A glutamate on one helix of the target sits among antibody side chains, with a serine and a threonine hydrogen-bonding to it and a phenylalanine and a leucine resting alongside. It belongs to a UPF0506 domain-containing protein from Stryongyloides, and the sequence used here may be just one domain of that protein. The binder is an antibody Fv, with chains VH and VL.

Target sequence: MITLFLLASITIVNSKRYCGSQLKNFVAKTCGFAGEPTPCLKNNAENDLDELCCKNSCTINDVKRECCWTKSCLDRCYPGKKYNSGQVW

Starting design: VH: QVQLQQPGAELVRPGASVKLSCKASGYDFNYDKMNWFKQRPDQGLEWIGRIWLLYDLIHYNQKFKDKAILTVDRSSSTAYMQLSSLTSEDSAVYYCTREYYDEDTDSGLEYWGQGTSVTVSS VL: DVVMTQTPLSLPVSLGDQASISCRSSQTVETFLGSIYLHWYLQKPGQSPKLLIYKVSNRASGVPDRFSGSGSGTDFTLKISRVEAEDLGVYFCSQDFLGDITFGGGTKLEIK

Modelled complex:
Amino acid sequence: MITLFLLASITIVNSKRYCGSQLKNFVAKTCGFAGEPTPCLKNNAENDLDELCCKNSCTINDVKRECCWTKSCLDRCYPGKKYNSGQVW
Amino acid sequence: QVQLQQPGAELVRPGASVKLSCKASGYDFNYDKMNWFKQRPDQGLEWIGRIWLLYDLIHYNQKFKDKAILTVDRSSSTAYMQLSSLTSEDSAVYYCTREYYDEDTDSGLEYWGQGTSVTVSS
Amino acid sequence: DVVMTQTPLSLPVSLGDQASISCRSSQTVETFLGSIYLHWYLQKPGQSPKLLIYKVSNRASGVPDRFSGSGSGTDFTLKISRVEAEDLGVYFCSQDFLGDITFGGGTKLEIK
């Protein structure tokens, strides 16, 4: 119960630093779609995620914001697959 | 429409400091990034640093970390850059730019202020 | 730091000519998903820079189709198929690979 009263540590517990291959793997796991070998992200997501996650620390929700499962994104990322729209964060 | 308003000119003495302003309108100031650039006529554009307002993250070009301090006033949607210990090497035009970000498109640095011409002279 | 090298420094042309501007990066600027954050800007006299091309080949809003970008690896090219008077000024390439921004030295497009 003492740890529940350390509100400042909640953010620290939920965030971690991810760089290079660790960031790639975290993004692939978090934003993976339909067994595709690469995730579909918003257009500037790689720069934003490096800044947020590698140069700083981030949570899974920060990465989820950069996943893009709209029909327009899926058509761009996976041409010819004709996926329907998916989850959007 | 996005607008970034900068004062046109500043005349300052060597060794002094100057605080340059960039007043933003027409977008969500508290979500986006604001970048600052230095341009001298013979040296092109140099990136000074960026503030990402959504996360309160500031990143400086290492060359400028002891020269520039980036701040914001969220209530007035104004970004500031303070330049310290001014020398003639600091005489330049300084631009603020909004780094635009959209889930389906990336326009790079589409929105620039008109620039502030800083002249350091005795 | 990624150094961007532009050639030529000055490009005199006649109106209606094709123009070609080269930009070389000191290292590969391709991300883990294969995006290349390489952009082109035009700065006309007395104005701030204006975005022309983003991510190698995508035209910014309102940019005429006579502007095209291409390239891969470390070598990138901006082409203007038919130069018009409003195209005169200084062209810059830039990169923001992993968020650190650098610009080339510029290429001045001017009338012969």

All structures and outcomes here are computed, and none has been checked by experiment. Residues are numbered sequentially along each chain, not by an antibody convention. Each step makes one swap in the baseline, the best design up to that point.

## Step 1: VL position 35

What does VL Ser35Phe do in CDR-L1?

Prediction: The swap is computed to be strongly unfavorable. Ser35 hydrogen-bonds to the target's Glu46, whereas the phenylalanine variant yields no reliable model of the complex. A bulky ring with no hydroxyl is probably a poor neighbor for that carboxylate. The starting design remains the baseline.

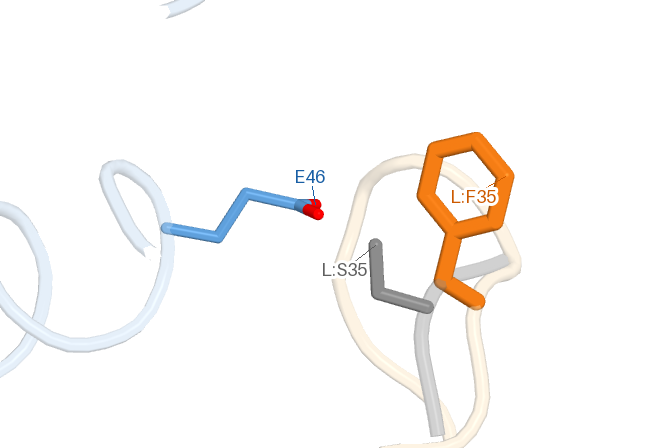
VL Ser35Phe beside target Glu46, with the old side chain in gray, the new one in orange and target residues in blue. Here and below, any dashes link polar atoms that lie close in one sampled model; only those that persist from model to model count as bonds in the text.

## Step 2: VL position 99

How does VL Gly99His fare in CDR-L3?

Prediction: The modelled interface deteriorates. Gly99 only grazes the target's Asn47 and Lys55, and with histidine the binder cannot be placed with confidence. The loop may need glycine's flexibility or small size, so glycine stays.

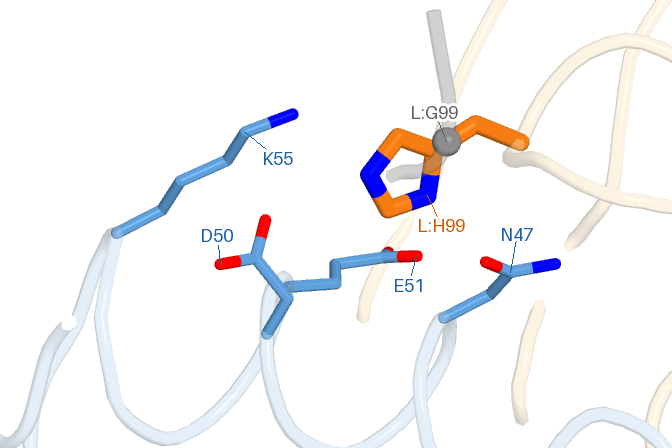
VL Gly99His with target Asn47, Asp50, Glu51 and Lys55.

## Step 3: VH position 50

What follows from VH Arg50Asn in CDR-H2?

Prediction: This is predicted to weaken binding sharply. Arg50 forms a salt bridge with the target's Glu51. Asparagine is shorter and neutral, and the variant's docking is uncertain. Losing the charge pair is the likely cause, and arginine is retained.

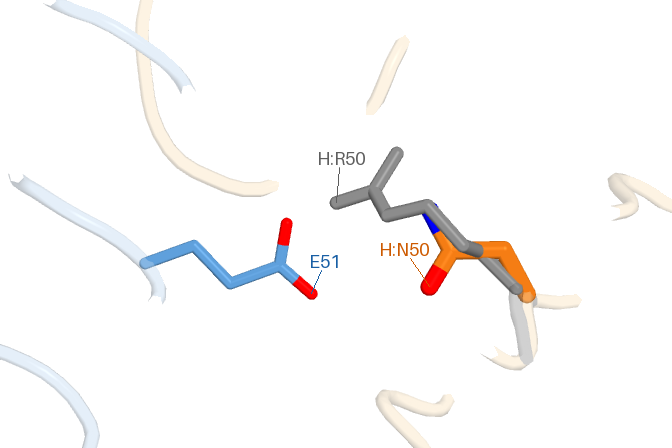
VH Arg50Asn near target Glu51, with the variant laid onto the earlier design's pose.

## Step 4: VL position 98

What is the effect of VL Leu98Ser in CDR-L3?

Prediction: The modelled interface improves. Leu98 lies against the target's Asp50 while its backbone hydrogen-bonds to target Asn47 and Lys55. Serine instead forms a hydrogen bond with Asp50, and a hydroxyl plausibly suits this acidic neighbor better than hydrocarbon does. Elsewhere, VH Tyr55 gains contact with target Asp62, while VL Leu33 loses a backbone bond to target Glu46. Ser98 joins the baseline.

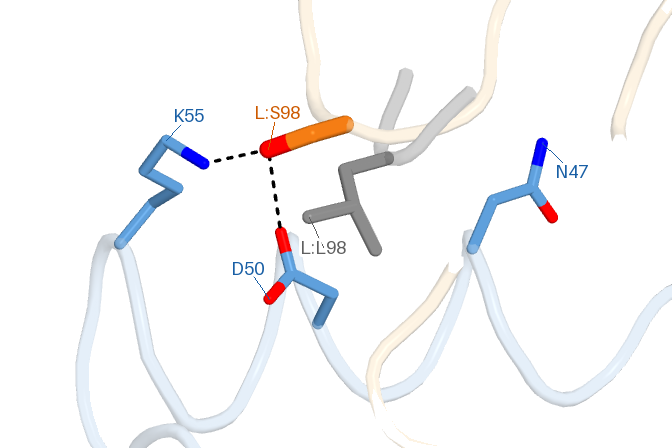
VL Leu98Ser with target Asn47, Asp50 and Lys55.

## Step 5: VL position 32

How does CDR-L1 respond to VL Phe32Asp?

Prediction: The result is computed to be highly unfavorable. Phe32 nestles among the target's Leu23, Lys24, Val27, Glu46, Leu49 and Asp50. With aspartate, no dependable arrangement emerges. The swap removes a hydrophobic ring and brings negative charge near acidic residues, and either could be costly. Phe32 stays.

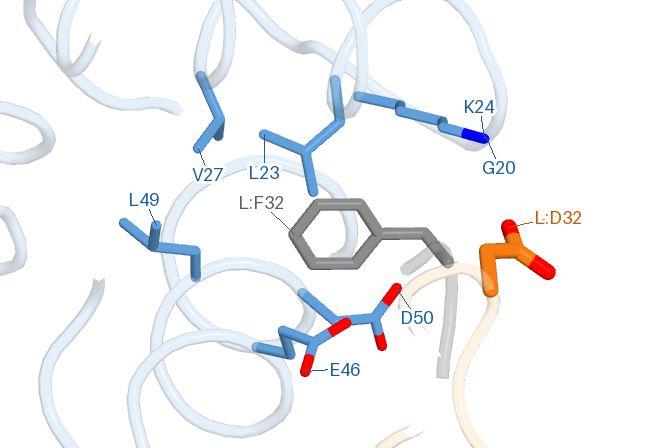
VL Phe32Asp with target Leu23, Lys24, Val27, Glu46, Leu49 and Asp50.

## Step 6: VL position 32

What about VL Phe32Tyr?

Prediction: Tyrosine is predicted to weaken binding. Its ring still meets the target's Leu23, Lys24 and Glu46, but loses phenylalanine's contacts with Val27, Leu49 and Asp50. The added hydroxyl may keep it from seating fully in this partly hydrophobic patch. The baseline is unchanged.

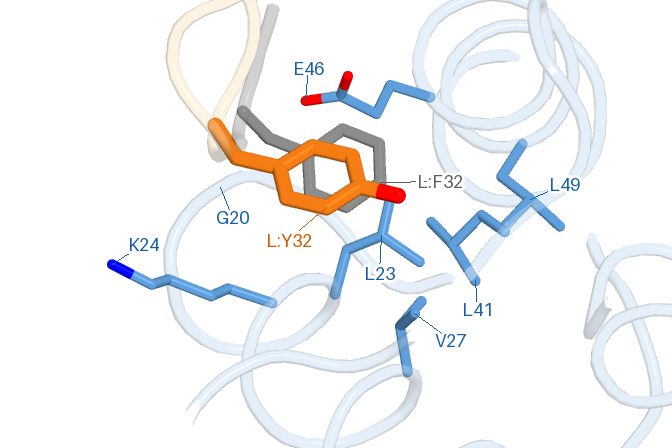
VL Phe32Tyr with target Leu23, Lys24, Val27, Glu46 and Leu49.

## Step 7: VL position 37

What happens with VL Tyr37Thr in CDR-L1?

Prediction: The modelled interface is about as good as before. Tyr37 rests against the target's Glu46 and Asn47, while threonine just brushes Asn47. Hydrogen bonds from other binder residues to target Asn43 and Asn44 also disappear. The contacts do not explain why these losses cost so little. With no clear gain, tyrosine remains.

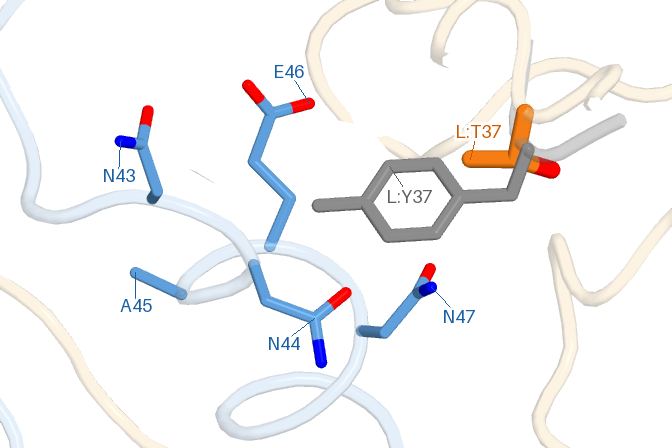
VL Tyr37Thr with target Asn43, Asn44, Glu46 and Asn47.

## Step 8: VL position 32

Where does VL Phe32Val lead?

Prediction: The modelled interface deteriorates substantially. Valine reaches only the target's Gly20 and Lys24, leaving most of phenylalanine's patch uncovered. Together with the aspartate and tyrosine results, this suggests that the site needs a side chain both large and nonpolar. Phenylalanine is kept.

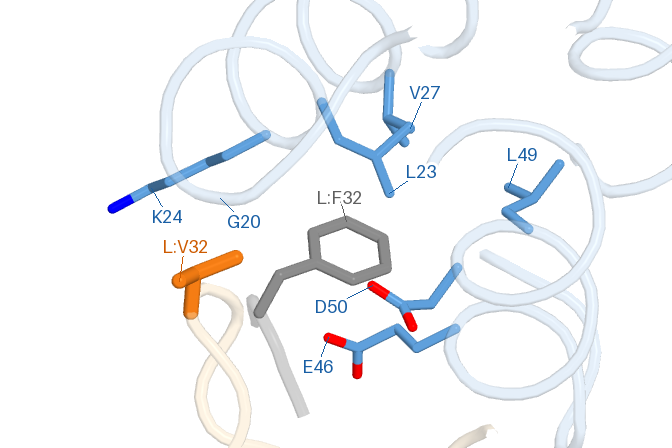
VL Phe32Val with target Gly20, Leu23, Lys24, Val27 and Leu49.

## Step 9: VL position 35

What does VL Ser35Asn change?

Prediction: A large loss of binding strength is predicted, although asparagine hydrogen-bonds to the target's Glu46 just as serine does. Nearby, VL Phe32 loses contact with target Leu49, and VL Leu33 with target Lys24, while some new contacts form. Since both replacements for Ser35 are larger than serine, space may be tight here, with extra bulk displacing the loop. Serine stays.

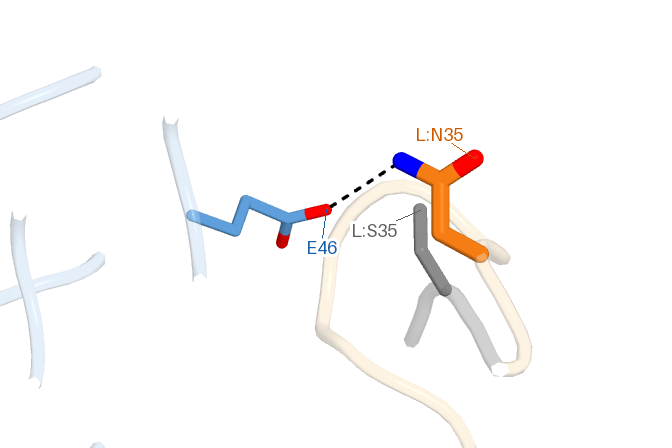
VL Ser35Asn beside target Glu46.

## Step 10: VL position 33

How does VL Leu33Ile play out in CDR-L1?

Prediction: The swap is computed to be very unfavorable. Leucine touches the target's Lys24 and Glu46, and isoleucine keeps only Glu46. Farther off, VH Leu54 and Tyr55 lose their packing against target Arg65 and Asp62, respectively. Branching closer to the backbone may alter how the loop sits and shift the whole binder. Leu33 remains.

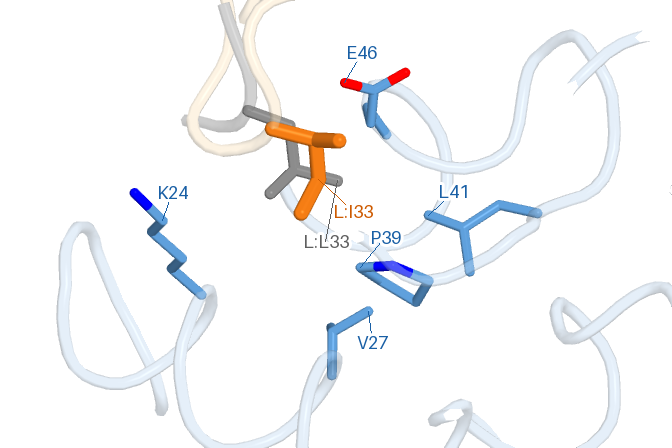
VL Leu33Ile with target Lys24, Val27, Pro39, Leu41 and Glu46.

## Step 11: VH position 55

What comes of VH Tyr55Leu in CDR-H2?

Prediction: Leucine is predicted to weaken binding greatly. Tyr55 lies against the target's Leu52 and Asp62 and hydrogen-bonds to Asp62 and Arg65. The leucine variant gives no trustworthy pose. This mixed surface probably needs the ring and hydroxyl that tyrosine combines, and tyrosine is retained.

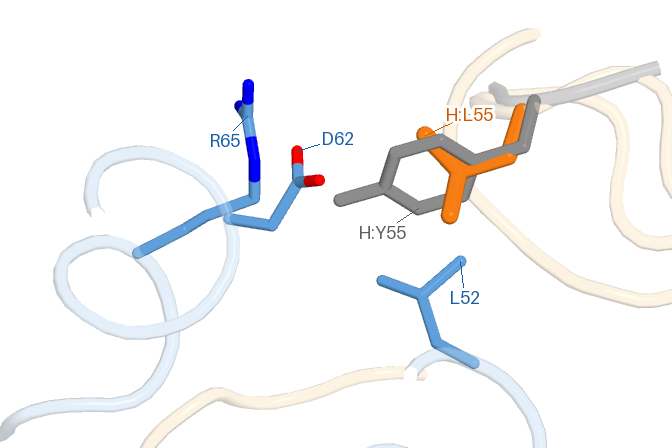
VH Tyr55Leu near target Leu52, Asp62 and Arg65, with the variant laid onto the earlier design's pose.

## Step 12: VH position 101

What does VH Tyr101His do in CDR-H3?

Prediction: The swap is computed to be favorable. Tyrosine touches and hydrogen-bonds to the target's Glu66, whereas histidine does both with Asn44, in a target loop. The smaller ring, able to donate or accept a hydrogen bond, may fit better beside that amide. His101 enters the baseline alongside VL Ser98.

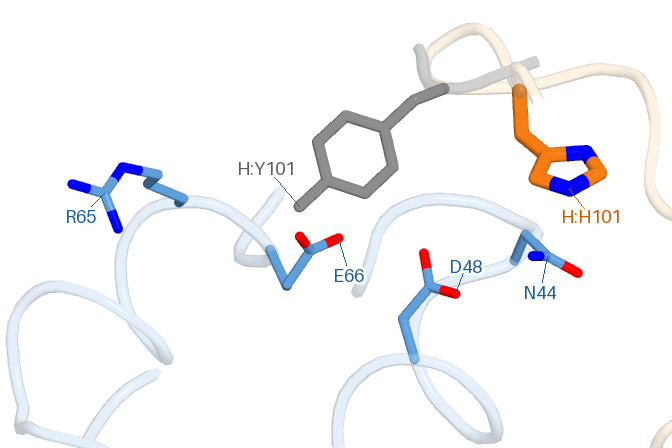
VH Tyr101His with target Asn44, Asp48, Arg65 and Glu66.

## Step 13: VL position 98

With VH His101 in place, what is the effect of VL Ser98Leu?

Prediction: The modelled interface deteriorates markedly. Ser98 now hydrogen-bonds to the target's Asp50 and Lys55. Leucine returns to resting on Asp50, with backbone bonds to target Asn47 and Lys55, and VH Tyr55 loses its hold on target Asp62. Serine thus comes out ahead in both backgrounds, supporting a preference for a small polar side chain. It stays.

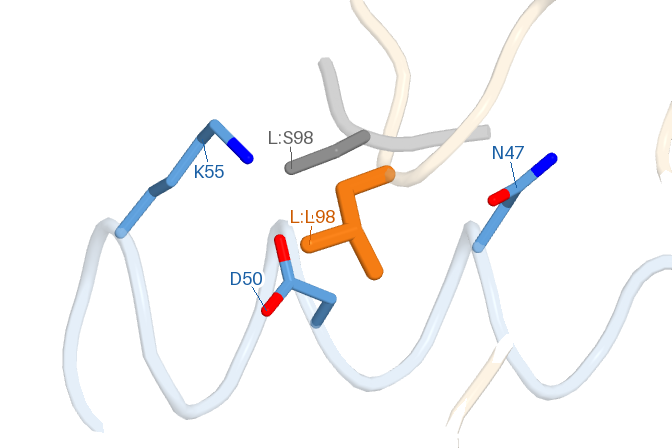
VL Ser98Leu with target Asn47, Asp50 and Lys55.

## Step 14: VH position 103

How does the charge reversal VH Glu103Arg fare in CDR-H3?

Prediction: Predicted binding is essentially unchanged. Glutamate touches the target's Cys68 and bonds to Arg76 through its backbone, while arginine only skims target Lys42 and Asn43. Neither forms a salt bridge in these models, which may explain why the charge matters little. The baseline keeps glutamate.

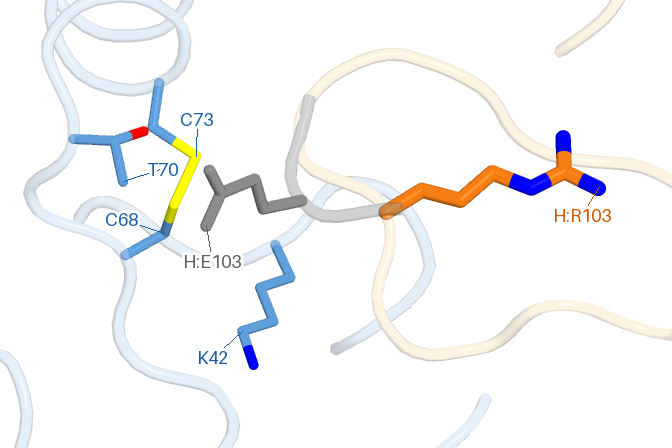
VH Glu103Arg with target Lys42, Cys68, Thr70 and Cys73.

## Step 15: VL position 55

What follows from VL Lys55Thr in CDR-L2?

Prediction: This is computed to be unfavorable. The binder's lysine hydrogen-bonds to the target's Asn43, including its backbone, whereas threonine makes no lasting contact, presumably because it is too short. VL Ser98 also loses its bond to the target's own Lys55, so the cost may not be purely local. VL Lys55 is kept.

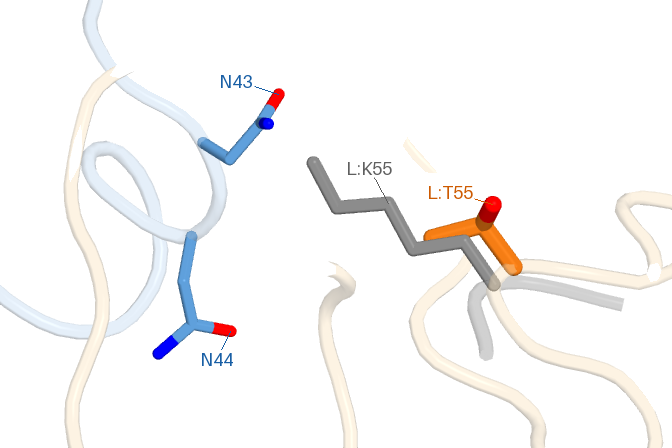
VL Lys55Thr with target Asn43 and Asn44.

## Step 16: VL position 54

What about VL Tyr54Ile, in the framework next door?

Prediction: The computed effect is roughly neutral. Tyrosine has only glancing contact with the target's Asn43, and isoleucine has no consistent partner. VL Lys55 loses its bonds to Asn43, while VH Glu99 and Glu103 gain bonds to target Asn44 and Asn43, respectively. These may compensate, suggesting that the target loop can be held in more than one way. Tyr54 stays.

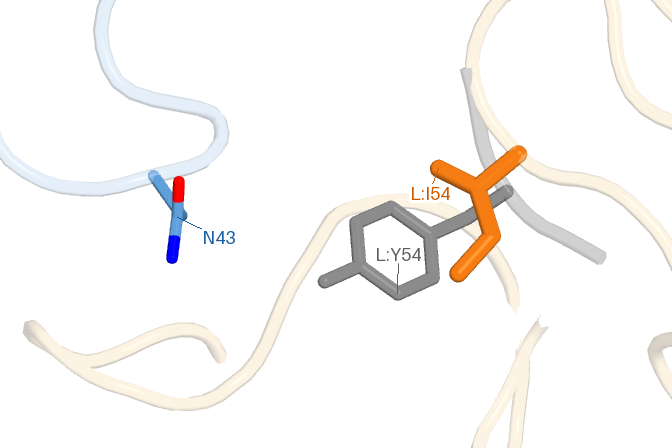
VL Tyr54Ile beside target Asn43.

## Step 17: VH position 108

What happens with VH Gly108Trp in CDR-H3?

Prediction: Tryptophan is predicted to strengthen binding. Glycine scarcely reaches the target's Asn44, but the indole lies against both Asn43 and Asn44. VH His101 also gains contact with target Lys42 and Asn43 and bonds to the Asn43 backbone, although other CDR-H3 hydrogen bonds are lost. The broad ring probably fills an empty space beside the target loop. Trp108 is added to the baseline.

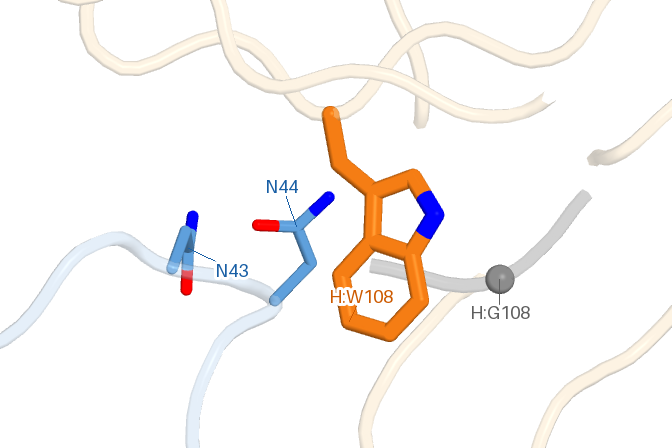
VH Gly108Trp with target Asn43 and Asn44, with the old binder laid onto the new pose.

## Step 18: VH position 108

How does the design respond to VH Trp108Thr?

Prediction: The modelled interface deteriorates steeply. In place of tryptophan's packing against the target's Asn43 and Asn44, threonine makes only faint contact with Asn44 and Asn47. VH His101 loses its bond to the Asn43 backbone, and VH Glu103 loses a salt bridge to target Lys42. Like glycine, threonine seems too small to fill the space and support the surrounding loop. Tryptophan remains.

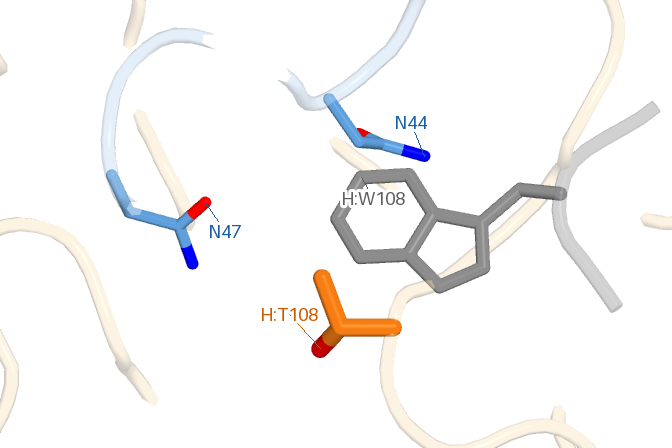
VH Trp108Thr with target Asn44 and Asn47, with the old binder laid onto the new pose.

## What this target wants

The best design comes from step 17 and carries VL Leu98Ser with VH Tyr101His/Gly108Trp. It is computed to be far more favorable than the start, and its interface is modelled with confidence.

Final design: VH: QVQLQQPGAELVRPGASVKLSCKASGYDFNYDKMNWFKQRPDQGLEWIGRIWLLYDLIHYNQKFKDKAILTVDRSSSTAYMQLSSLTSEDSAVYYCTREYHDEDTDSWLEYWGQGTSVTVSS VL: DVVMTQTPLSLPVSLGDQASISCRSSQTVETFLGSIYLHWYLQKPGQSPKLLIYKVSNRASGVPDRFSGSGSGTDFTLKISRVEAEDLGVYFCSQDFSGDITFGGGTKLEIK

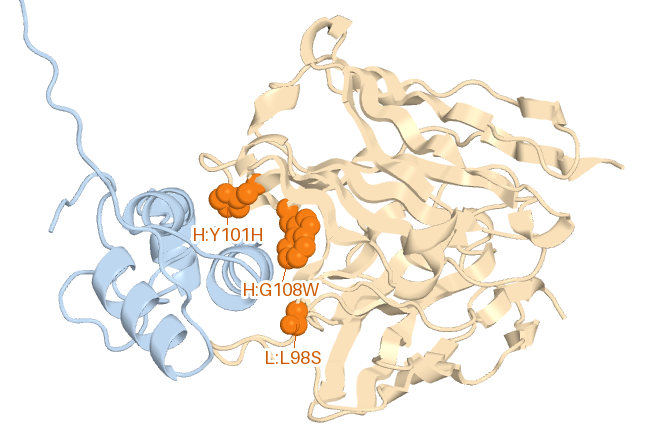
The final complex, with the target in pale blue, the binder in pale orange and side chains that differ from the start as orange spheres.

The predictions favor a closely fitted CDR-L1 around the target's Glu46. That means phenylalanine at VL 32 to cover target Leu23, Val27 and Leu49, leucine at VL 33, and a small hydrogen-bonding serine at VL 35. Even seemingly mild swaps in this trio are computed to be costly.

Along the target's acidic stretch, they favor complementary polar groups: serine at VL 98 for Asp50 and arginine at VH 50 for Glu51. VH Lys33 also pairs with target Asp48, though no swap tests it. VH Tyr55 supplies a ring and a hydroxyl where target Leu52, Asp62 and Arg65 meet.

For the target loop from Lys42 to Asn44, the models prefer a large aromatic at VH 108, histidine at VH 101 and a long lysine at VL 55. VL 37, VL 54 and VH 103 each tolerate the one swap tried, though all are tested before Trp108 arrives.

The changes to avoid, as predicted, are added bulk at VL 35 or VL 99, leucine at VL 98, a smaller or more polar residue at VL 32, loss of the charge at VH 50, and loss of the ring at VH 55 or VH 108.